# A nanobody meets a MarR regulator

The starting design is a 117-residue nanobody, modelled against a patch of helices, loops and strands on a DNA-binding MarR family transcriptional regulator from Cellulomonas.

Target sequence: MPTPSLASELRVAVGRASRRIRAERGEAGLPDNQFSVLLWIEKRGPLTPGQLAELERIQPPSMTRTVNCLAEDGLVSKAAHPTDGRAVVVSLTAAGKAEITETRRRRDTWLAVRLENLTADEQAHLAAATEILRRLADS

Starting design: QLQLVESGGGLVQAGGSLRLSCTASGSTLLMGWFRQGPGKEREFVAYITIKGGRIYYADSVKGRFTISRDNAKNTLYLQMNSLKSEDTAVYYCAAYYAAGGLTEEVWGKGTRVTVSS

Computed backbone of the complex, before any changes:
């Protein structure tokens, strides 16, 4: 009988935890693909719909629809590109920034409540594991 | 060009209340309030999205301020209760609106709120 490897067990456990954490959503209840667009703009600053489409690996018309939905919700703004008047640059509004912050707060709160139910040793193990996981993700 | 007109500022004693109003000359996507205190940078106070009516507050005003909107009148309100001296500021209405496939930002001229001890 095959013995589960640490790699296999870790992949499954991290995947399940990540999906459960992402189920905690902000006030707007954004689908993951829409929330991801906000995160790209936060990380990179203002972006064109074409750049966003490349980052999300989706077709430009699909990204245009996503951007328009976010703009209609007041979460992003669309401005003329500074050097190409035919292009549009997408930025976060104050509401878009607030949606990111609230989503992170809800996810952290969900997790903090569950961490309180662990023993001190278990919390210490998770703290150490967190550092290791960060190094693995950066390599 | 969309215009925003604020009203309702004034002098009020600490612990008191004021209600600010902001009327937009047309449809908006997002409306909100910012403030700038003496010697300070302009800071976010509250927003409301027009689609869906979602409300966001700065931590410093949660539980004391309430933002609301009358869609029929294109009027935004800010009910300010339990006012503190640090709430003294010029309060600005701001909005985003759609124009020509873009999003335009507009600001009111501001209304002064002074909270005395």
């Amino acid at each position: 009988m095959p013995t589960p490897s640490l790699a296999s067990e870790l992949r499954v456990a991290v995947g399940r935890a990540s999906r459960r954490i992402r189920a905690e959503r902000g006030e707007a209840g954004l689908p993951d693909n829409q929330f991801s667009v906000l995160l790209w703009i936060e990380k990179r600053g203002p972006l064109t719909p074409g750049q966003l489409a490349e980052l999300e690996r989706i077709q430009p018309p699909s990204m245009t629809r996503t951007v328009n939905c976010l703009a209609e919700d007041g979460l992003v703004s669309k401005a003329a590109h500074p050097t190409d008047g035919r292009a549009v640059v997408v930025s976060l509004t104050a509401a878009g920034k607030a949606e990111i912050t609230e989503t992170r707060r809800r996810r952290d709160t969900w997790l903090a409540v569950r961490l309180e139910n662990l023993t001190a040793d278990e919390q210490a193990h998770l703290a150490a594991a967190t550092e290791i996981l960060r190094r693995l993700a950066d390599s | 060009q969309l215009q925003l007109v604020e009203s309702g500022g004034g002098l009020v004693q600490a612990g008191g209340s004021l209600r600010l109003s902001c009327t937009a000359s047309g449809s908006t996507l997002l409306m909100g309030w910012f403030r700038q205190g003496p010697g300070k940078e302009r800071e976010f106070v509250a927003y409301i999205t027009i689609k869906g009516g979602r409300i966001y507050y700065a931590d410093s005003v949660k539980g004391r301020f309430t933002i609301s909107r009358d869609n029929a009148k294109n009027t935004l309100y800010l009910q300010m209760n339990s006012l503190k001296s640090e709430d003294t500021a010029v309060y600005y209405c701001a909005a985003y609106y759609a124009a020509g496939g873009l999003t335009e930002e507009v600001w009111g001229k501001g209304t002064r709120v002074t909270v005395s001890s």

The binder's Lys51 and Arg54 meet the target's acidic Glu72 and Asp73. Binder Tyr47 and Tyr56 rest along the target helix that carries Ala94 and Glu99, while binder Leu102 and Thr103 follow the strand around target Lys78. Numbering is sequential along each chain and follows no antibody scheme.

Every structure and binding effect here is a computed prediction, not a measurement. Each trial mutates the best design so far, called the reference, and is compared with it.

## The strand and neighboring helices

Q: Binder Tyr47 touches target Ala94, and binder Thr103 lies against target Ser77 and Lys78, hydrogen bonding to the latter's backbone. Do Tyr47 to Lys and Thr103 to Tyr make the binder stick better?

A: No, predicted binding is far worse. The variant cannot be placed reliably. Tyrosine may be too bulky beside the strand, or lysine may suit a nonpolar contact poorly.

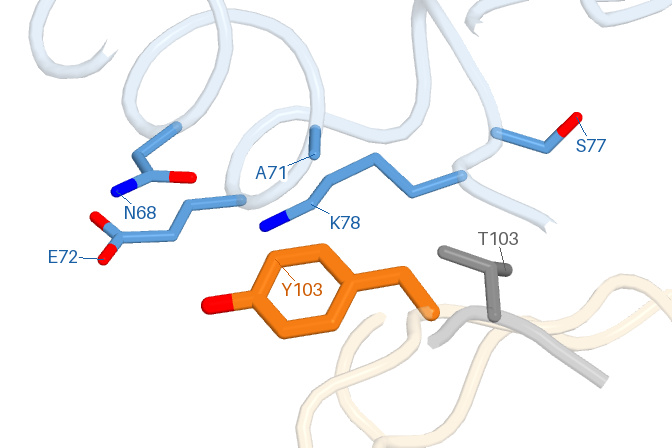
Thr103 to Tyr near target Glu72, Ser77 and Lys78, with the old side chain gray, the new one orange and target residues blue. Only one of the repeated predictions is pictured each time, with dashes for its possible hydrogen bonds; the description keeps to bonds found in a majority of the models.

Q: Binder Leu30 touches target Gly74 and Ala95, while binder Leu102 covers target Lys78, Ala79, Ala80 and Val88. Leu30 to Asn with Leu102 to Phe: keep, cut, or indifferent?

A: Cut; modelled binding worsens. No dependable pose emerges. Added polarity at one site or a rigid ring at the other could disturb the fit.

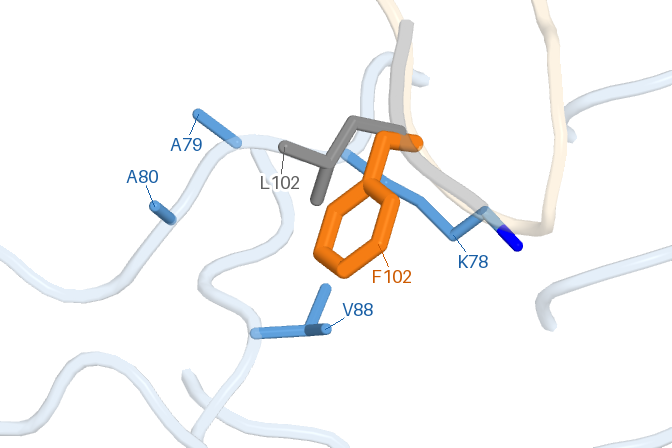
Leu102 to Phe, overlaid on the earlier design's pose, with target Lys78, Ala79, Ala80 and Val88.

## Around the acidic patch

Q: Binder Gly52 and Ala98 make no steady target contact. Is Gly52 to Lys with Ala98 to Ser expected to keep, gain or lose binding?

A: It is expected to gain, and both mutations enter the reference. Lys52 forms a salt bridge with target Asp73, while binder Arg54 loses its own, and binder Leu29 now touches target Glu72. Ser98 still has no steady partner, so charge pairing is the likelier explanation, though neither mutation is tested alone.

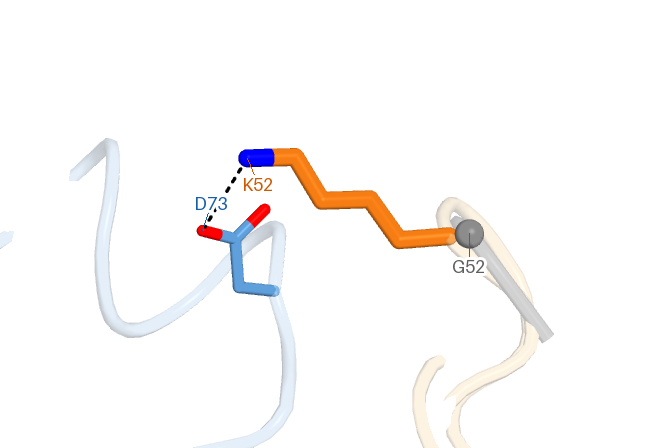
Gly52 to Lys beside target Asp73.

Q: Binder Ile55 has no lasting contact with the target. Is Ile55 to Lys an improvement over the reference?

A: No, it is predicted to be on par, and the reference stands. Lys55 finds no partner either, and a backbone hydrogen bond from binder Gly101 to target Lys78 disappears. Extra positive charge alone seems insufficient.

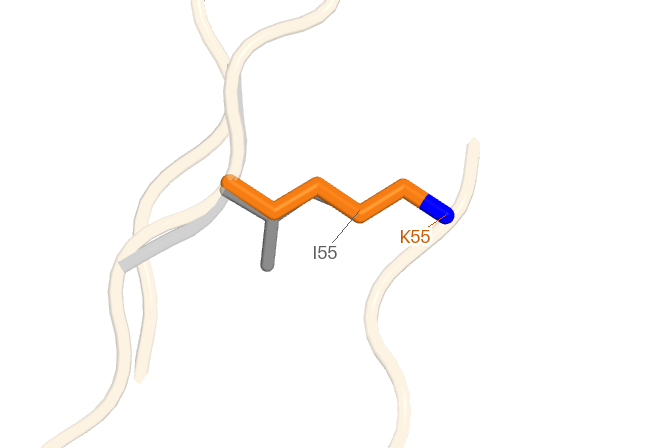
Ile55 to Lys, with no target residue close enough to draw.

## The strand edge and nearby loops

Q: Binder Thr103 touches target Ser77 and Lys78 and hydrogen bonds to that lysine's backbone. Does Thr103 to Asn tighten binding?

A: No, computed binding gets worse. Asn103 keeps the hydrogen bonds and the Ser77 contact but no longer nestles against Lys78, while binder Tyr96 picks up target Ser77. Threonine's compact, branched shape probably adds something beyond hydrogen bonding.

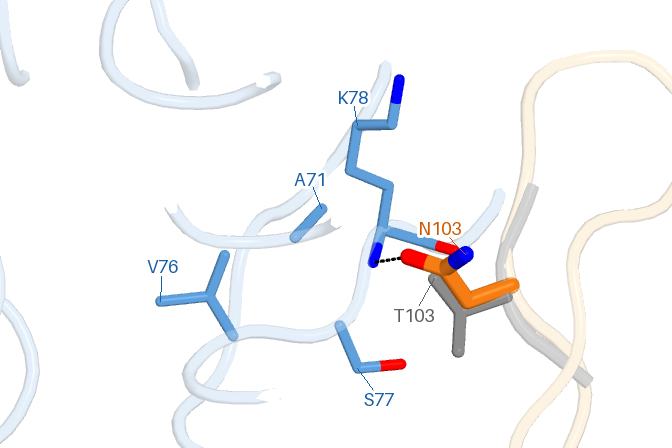
Thr103 to Asn with target Ala71, Val76, Ser77 and Lys78.

Q: Binder Tyr96 rests on target Thr93. What is the call on Tyr96 to Glu: keep, cut, or indifferent?

A: Cut; binding is predicted to weaken. Glu96 only grazes target Ser77 and Thr93, and binder Leu29 leaves target Glu72. In this reference, glutamate apparently does not make up for the ring's contact.

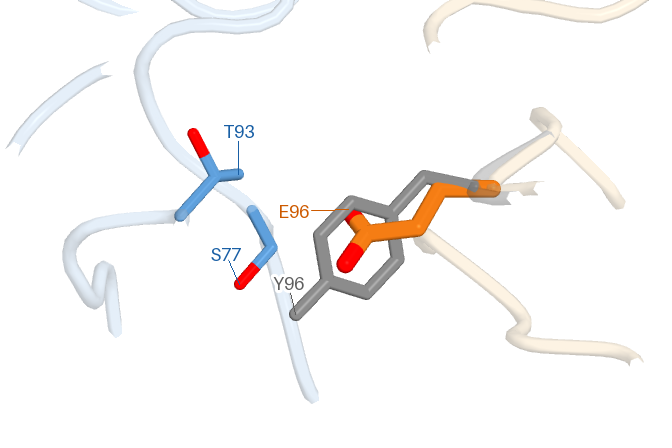
Tyr96 to Glu near target Ser77 and Thr93.

Q: Binder Leu30 now touches target Thr93 and Ala95. Binder Tyr56 lies over target Ala95 and Ala98 and hydrogen bonds to Glu99. Should Leu30 to Ile with Tyr56 to Asp keep, gain or lose binding?

A: The prediction is a loss. Ile30 just brushes target Gly74 and Asp56 hardly reaches target Ala98, although binder Tyr47 gains target Ala95 and binder Arg54 gains target Ala98. Swapping a ring for an acid near target Glu99 is a plausible cause, but is not isolated.

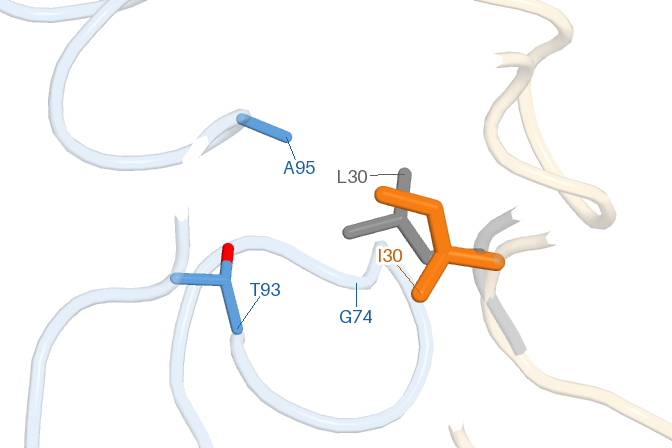
Leu30 to Ile with target Gly74, Thr93 and Ala95.

Q: Binder Leu30 meets target Thr93 and Ala95, while binder Ala99 has no steady partner. Does Leu30 to Thr with Ala99 to Ile improve on the reference?

A: No, modelled binding is about level, and neither is adopted. Thr30 touches target Gly74, and Ile99 stays unengaged. Binder Phe34 and Tyr47 gain target Ala94 and Ala95 respectively, and binder Arg54 regains its salt bridge to target Asp73. Lost packing, of binder Leu29 with target Glu72 and binder Thr103 with target Lys78, may offset this.

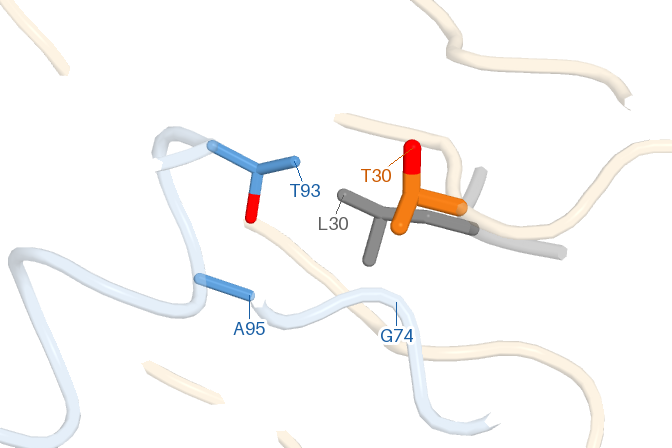
Leu30 to Thr with target Gly74, Thr93 and Ala95.

## From target Glu72 across to the strand

Q: Binder Leu29 and Lys51 both lean on target Glu72. Do Leu29 to Tyr and Lys51 to Tyr help the binder stick?

A: No, predicted binding falls sharply. The pose becomes uncertain, so the cause is a guess: two large rings may crowd the site, and a positive charge beside the acidic patch is gone.

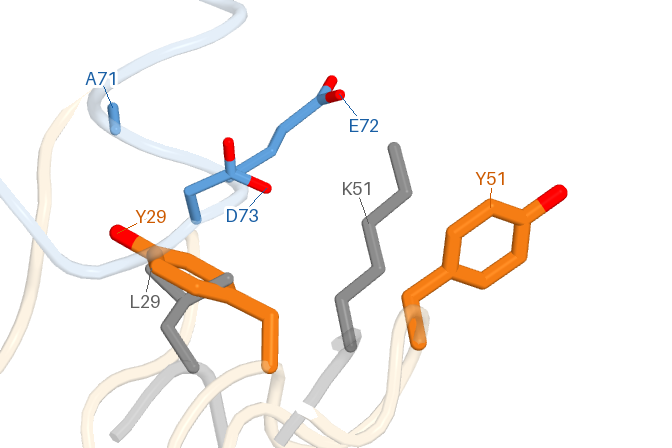
Leu29 to Tyr and Lys51 to Tyr near target Ala71, Glu72 and Asp73.

Q: Binder Lys51 touches target Glu72, and binder Leu102 sits on target Ala79 and Ala80. Lys51 to Arg with Leu102 to Asp: keep, cut, or indifferent?

A: Cut; computed binding is much worse, with no trustworthy placement. Arginine preserves the charge, so suspicion leans toward aspartate, which is costly to bury against alanines. Either could contribute.

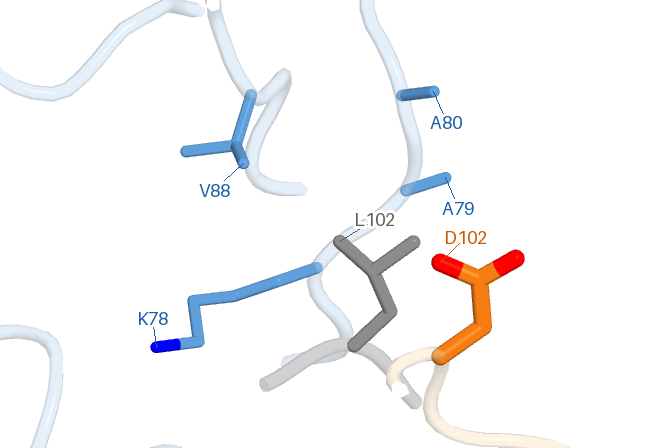
Leu102 to Asp with target Lys78, Ala79, Ala80 and Val88.

Q: Binder Tyr96 contacts target Thr93, and binder Thr103 runs along target Ser77 and Lys78. Is Tyr96 to Ser with Thr103 to Glu expected to keep, gain or lose binding?

A: It is expected to lose a great deal. The binder finds no convincing position. One reading, consistent with the other replacements of Thr103, is that the strand edge accommodates larger side chains poorly, though Ser96 may share the blame.

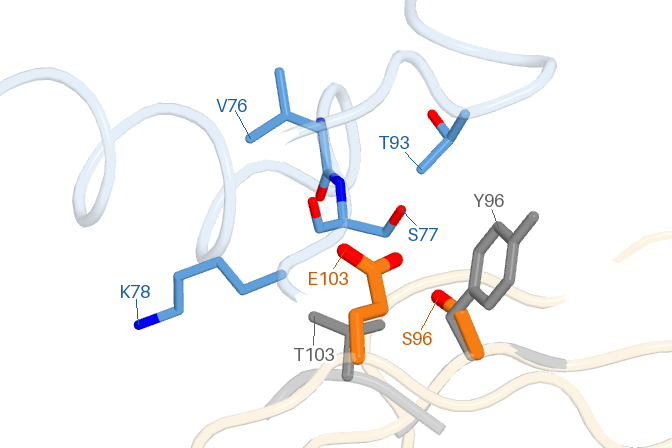
Thr103 to Glu and Tyr96 to Ser, overlaid on the earlier design's pose, with target Val76, Ser77, Lys78 and Thr93.

## Around target Thr93 and the alanine-rich helix

Q: Binder Leu30 sits against target Thr93 and Ala95. Is Leu30 to Ala an improvement over the reference?

A: Yes, it is a predicted improvement and becomes the reference. Ala30 only skims target Gly74, but binder Phe34, Phe44 and Tyr47 gain contacts with target Ala94, Ala98 and Ala95 respectively. A smaller side chain may let these rings settle onto the helix, an effect threonine partly shares without a net gain.

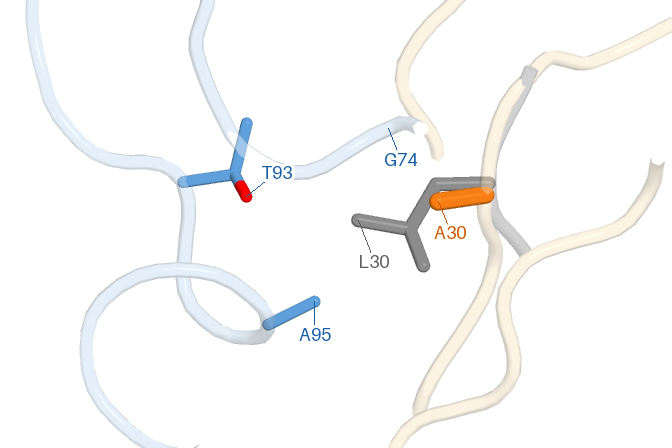
Leu30 to Ala with target Gly74, Thr93 and Ala95.

Q: Binder Lys52 forms a salt bridge with target Asp73, and binder Tyr96 touches target Ser77 and Thr93. Do Lys52 to Gly and Tyr96 to Arg strengthen binding?

A: No, modelled binding is far weaker. Gly52 loses Asp73, and Arg96 retains only Thr93. Binder Phe34 and Tyr47 leave target Ala94, and binder Phe44 leaves target Ala98. The salt bridge may help seat the whole face, though arginine could also unsettle it.

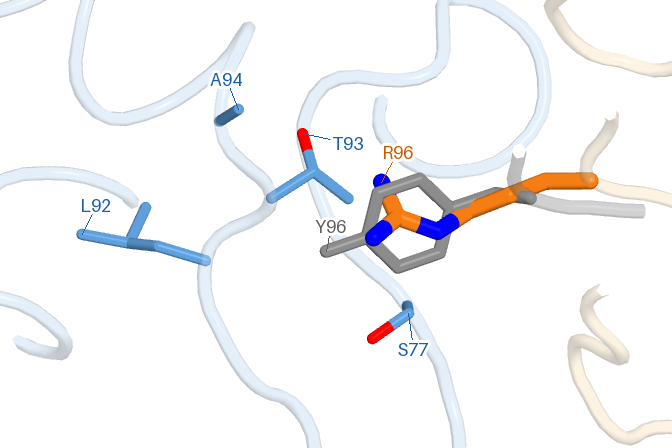
Tyr96 to Arg with target Ser77, Leu92, Thr93 and Ala94.

Q: Neither Ile50 nor Tyr97 of the binder steadily touches the target. Ile50 to Leu with Tyr97 to Phe: keep, cut, or indifferent?

A: Cut; predicted binding worsens. Neither new residue engages the target, and the contacts do not explain the result.

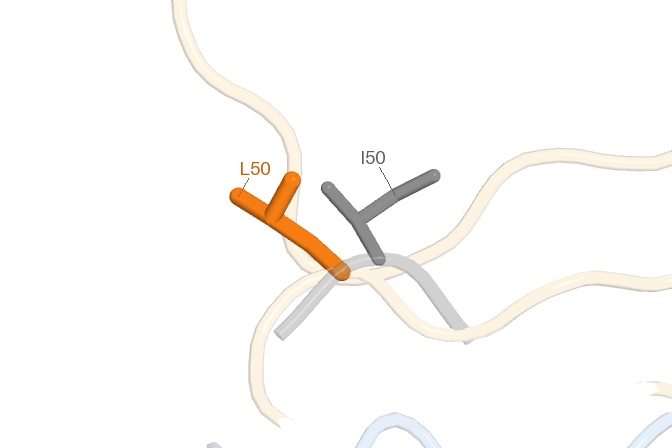
Ile50 to Leu, with no target residue near enough to show.

Q: Binder Lys52 pairs with target Asp73, and binder Tyr96 meets target Ser77 and Thr93. Should Lys52 to His with Tyr96 to Arg keep, gain or lose binding?

A: A large loss is predicted. His52 touches and hydrogen bonds to Asp73 without a salt bridge, and Arg96 holds only Thr93. Binder Phe44, Tyr47 and Leu102 shed contacts, although binder Tyr56 gains target Leu75. Mostly neutral histidine may be a poor substitute for lysine, but Arg96 again clouds the comparison.

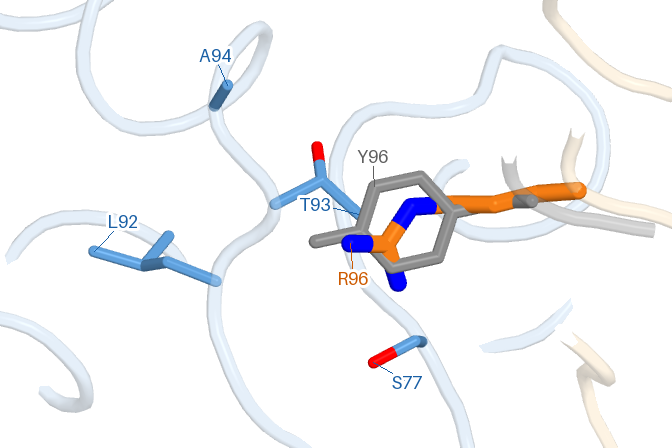
Tyr96 to Arg near target Ser77, Leu92, Thr93 and Ala94.

Q: Binder Tyr96 lies against target Ser77 and Thr93, while binder Glu105 has no steady contact. Does Tyr96 to Glu with Glu105 to Gln improve on the reference?

A: Yes, computed binding improves, and both are carried forward. The contacts do not show why: Glu96 scarcely reaches Thr93, and Gln105 has no partner. Binder Tyr47 loses target Ala95, binder Thr49 loses target Asp73, and binder Arg54 loses a hydrogen bond to the backbone of target Ala28.

Tyr96 to Glu alone is unfavorable in the earlier reference, so context seems to matter. Gln105 may offset the added negative charge, or Ala30 may change what position 96 needs.

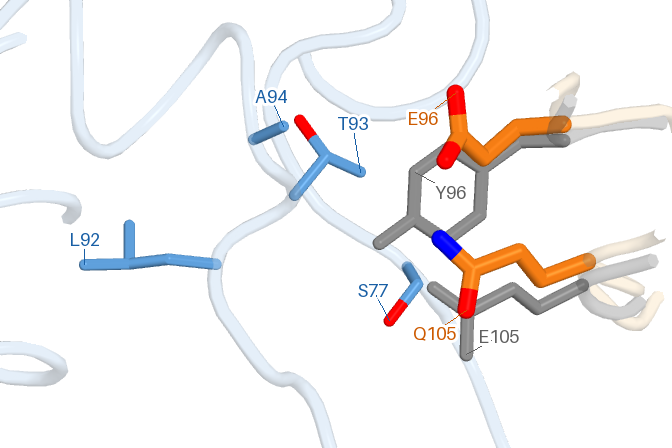
Tyr96 to Glu and Glu105 to Gln, with target Ser77, Leu92, Thr93 and Ala94.

## The two helical patches

Q: Binder Lys51 forms a salt bridge with target Glu72. Binder Tyr56 touches target Glu27, Ala95, Ala98 and Glu99, hydrogen bonding to the last. Do Lys51 to Val and Tyr56 to Pro make the binder stick better?

A: No, predicted binding drops steeply, and no reliable pose remains. The pair removes a charge and a broad aromatic surface, and proline may also distort the backbone.

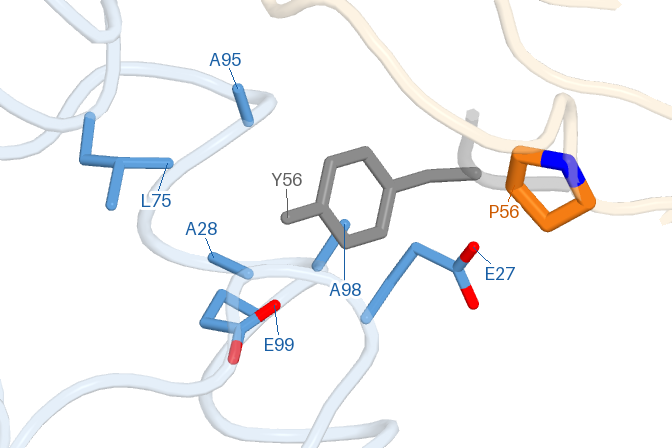
Tyr56 to Pro among target Glu27, Ala28, Leu75, Ala95, Ala98 and Glu99.

Q: Binder Ala30 lightly brushes target Gly74, and binder Lys52 pairs with target Asp73. Ala30 to Gly with Lys52 to Gly: keep, cut, or indifferent?

A: Cut; modelled binding is far worse. Neither glycine holds the target, and binder Leu29 and Leu102 lose target Glu72 and Lys78 respectively. Binder Tyr47 shifts from target Ala94 to Ala95, binder Tyr56 gains target Leu75, and binder Arg54 bridges to target Asp73, apparently without compensating. Losing Lys52 is again a suspect, alongside the flexibility glycine adds.

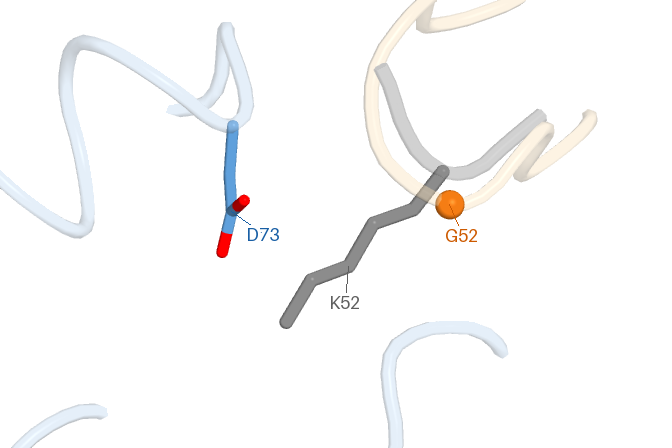
Lys52 to Gly beside target Asp73.

## The whole interface

The best design carries Leu30 to Ala, Gly52 to Lys, Tyr96 to Glu, Ala98 to Ser and Glu105 to Gln. It is predicted to bind far better than the start, with a confidently modelled interface.

Final design: QLQLVESGGGLVQAGGSLRLSCTASGSTLAMGWFRQGPGKEREFVAYITIKKGRIYYADSVKGRFTISRDNAKNTLYLQMNSLKSEDTAVYYCAAEYSAGGLTEQVWGKGTRVTVSS

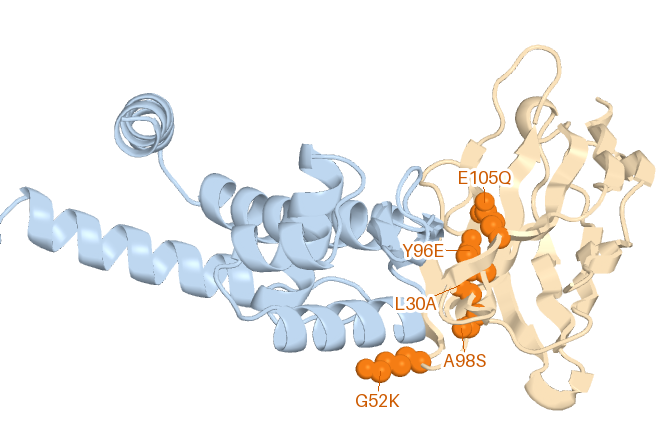
The final complex, with the target pale blue, the binder pale orange and side chains that differ from the start as orange spheres.

What does this target want? The predictions favor positive charges placed at its acidic patch: binder Lys51 at target Glu72 and binder Lys52 at target Asp73. Every trial replacing either lysine fares far worse, though always alongside another mutation. Binder Lys62 also pairs with target Glu102, but sits near the like charge of target Arg105.

On the helix bearing target Ala94, Ala95 and Ala98, the models favor aromatic cover from binder Phe34, Phe44, Tyr47 and Tyr56, with Tyr56 hydrogen bonding to target Glu99. A small alanine at binder position 30 appears to make room. Along the strand, they favor nonpolar Leu102 and compact Thr103 on the binder, with backbone hydrogen bonds to target Lys78. Binder Glu96 is favored only in the company of Ala30 and Gln105.

The predictions argue against enlarging Thr103 and, less directly, against removing the lysines at 51 and 52, giving up the ring at 56, or placing an acid at 102.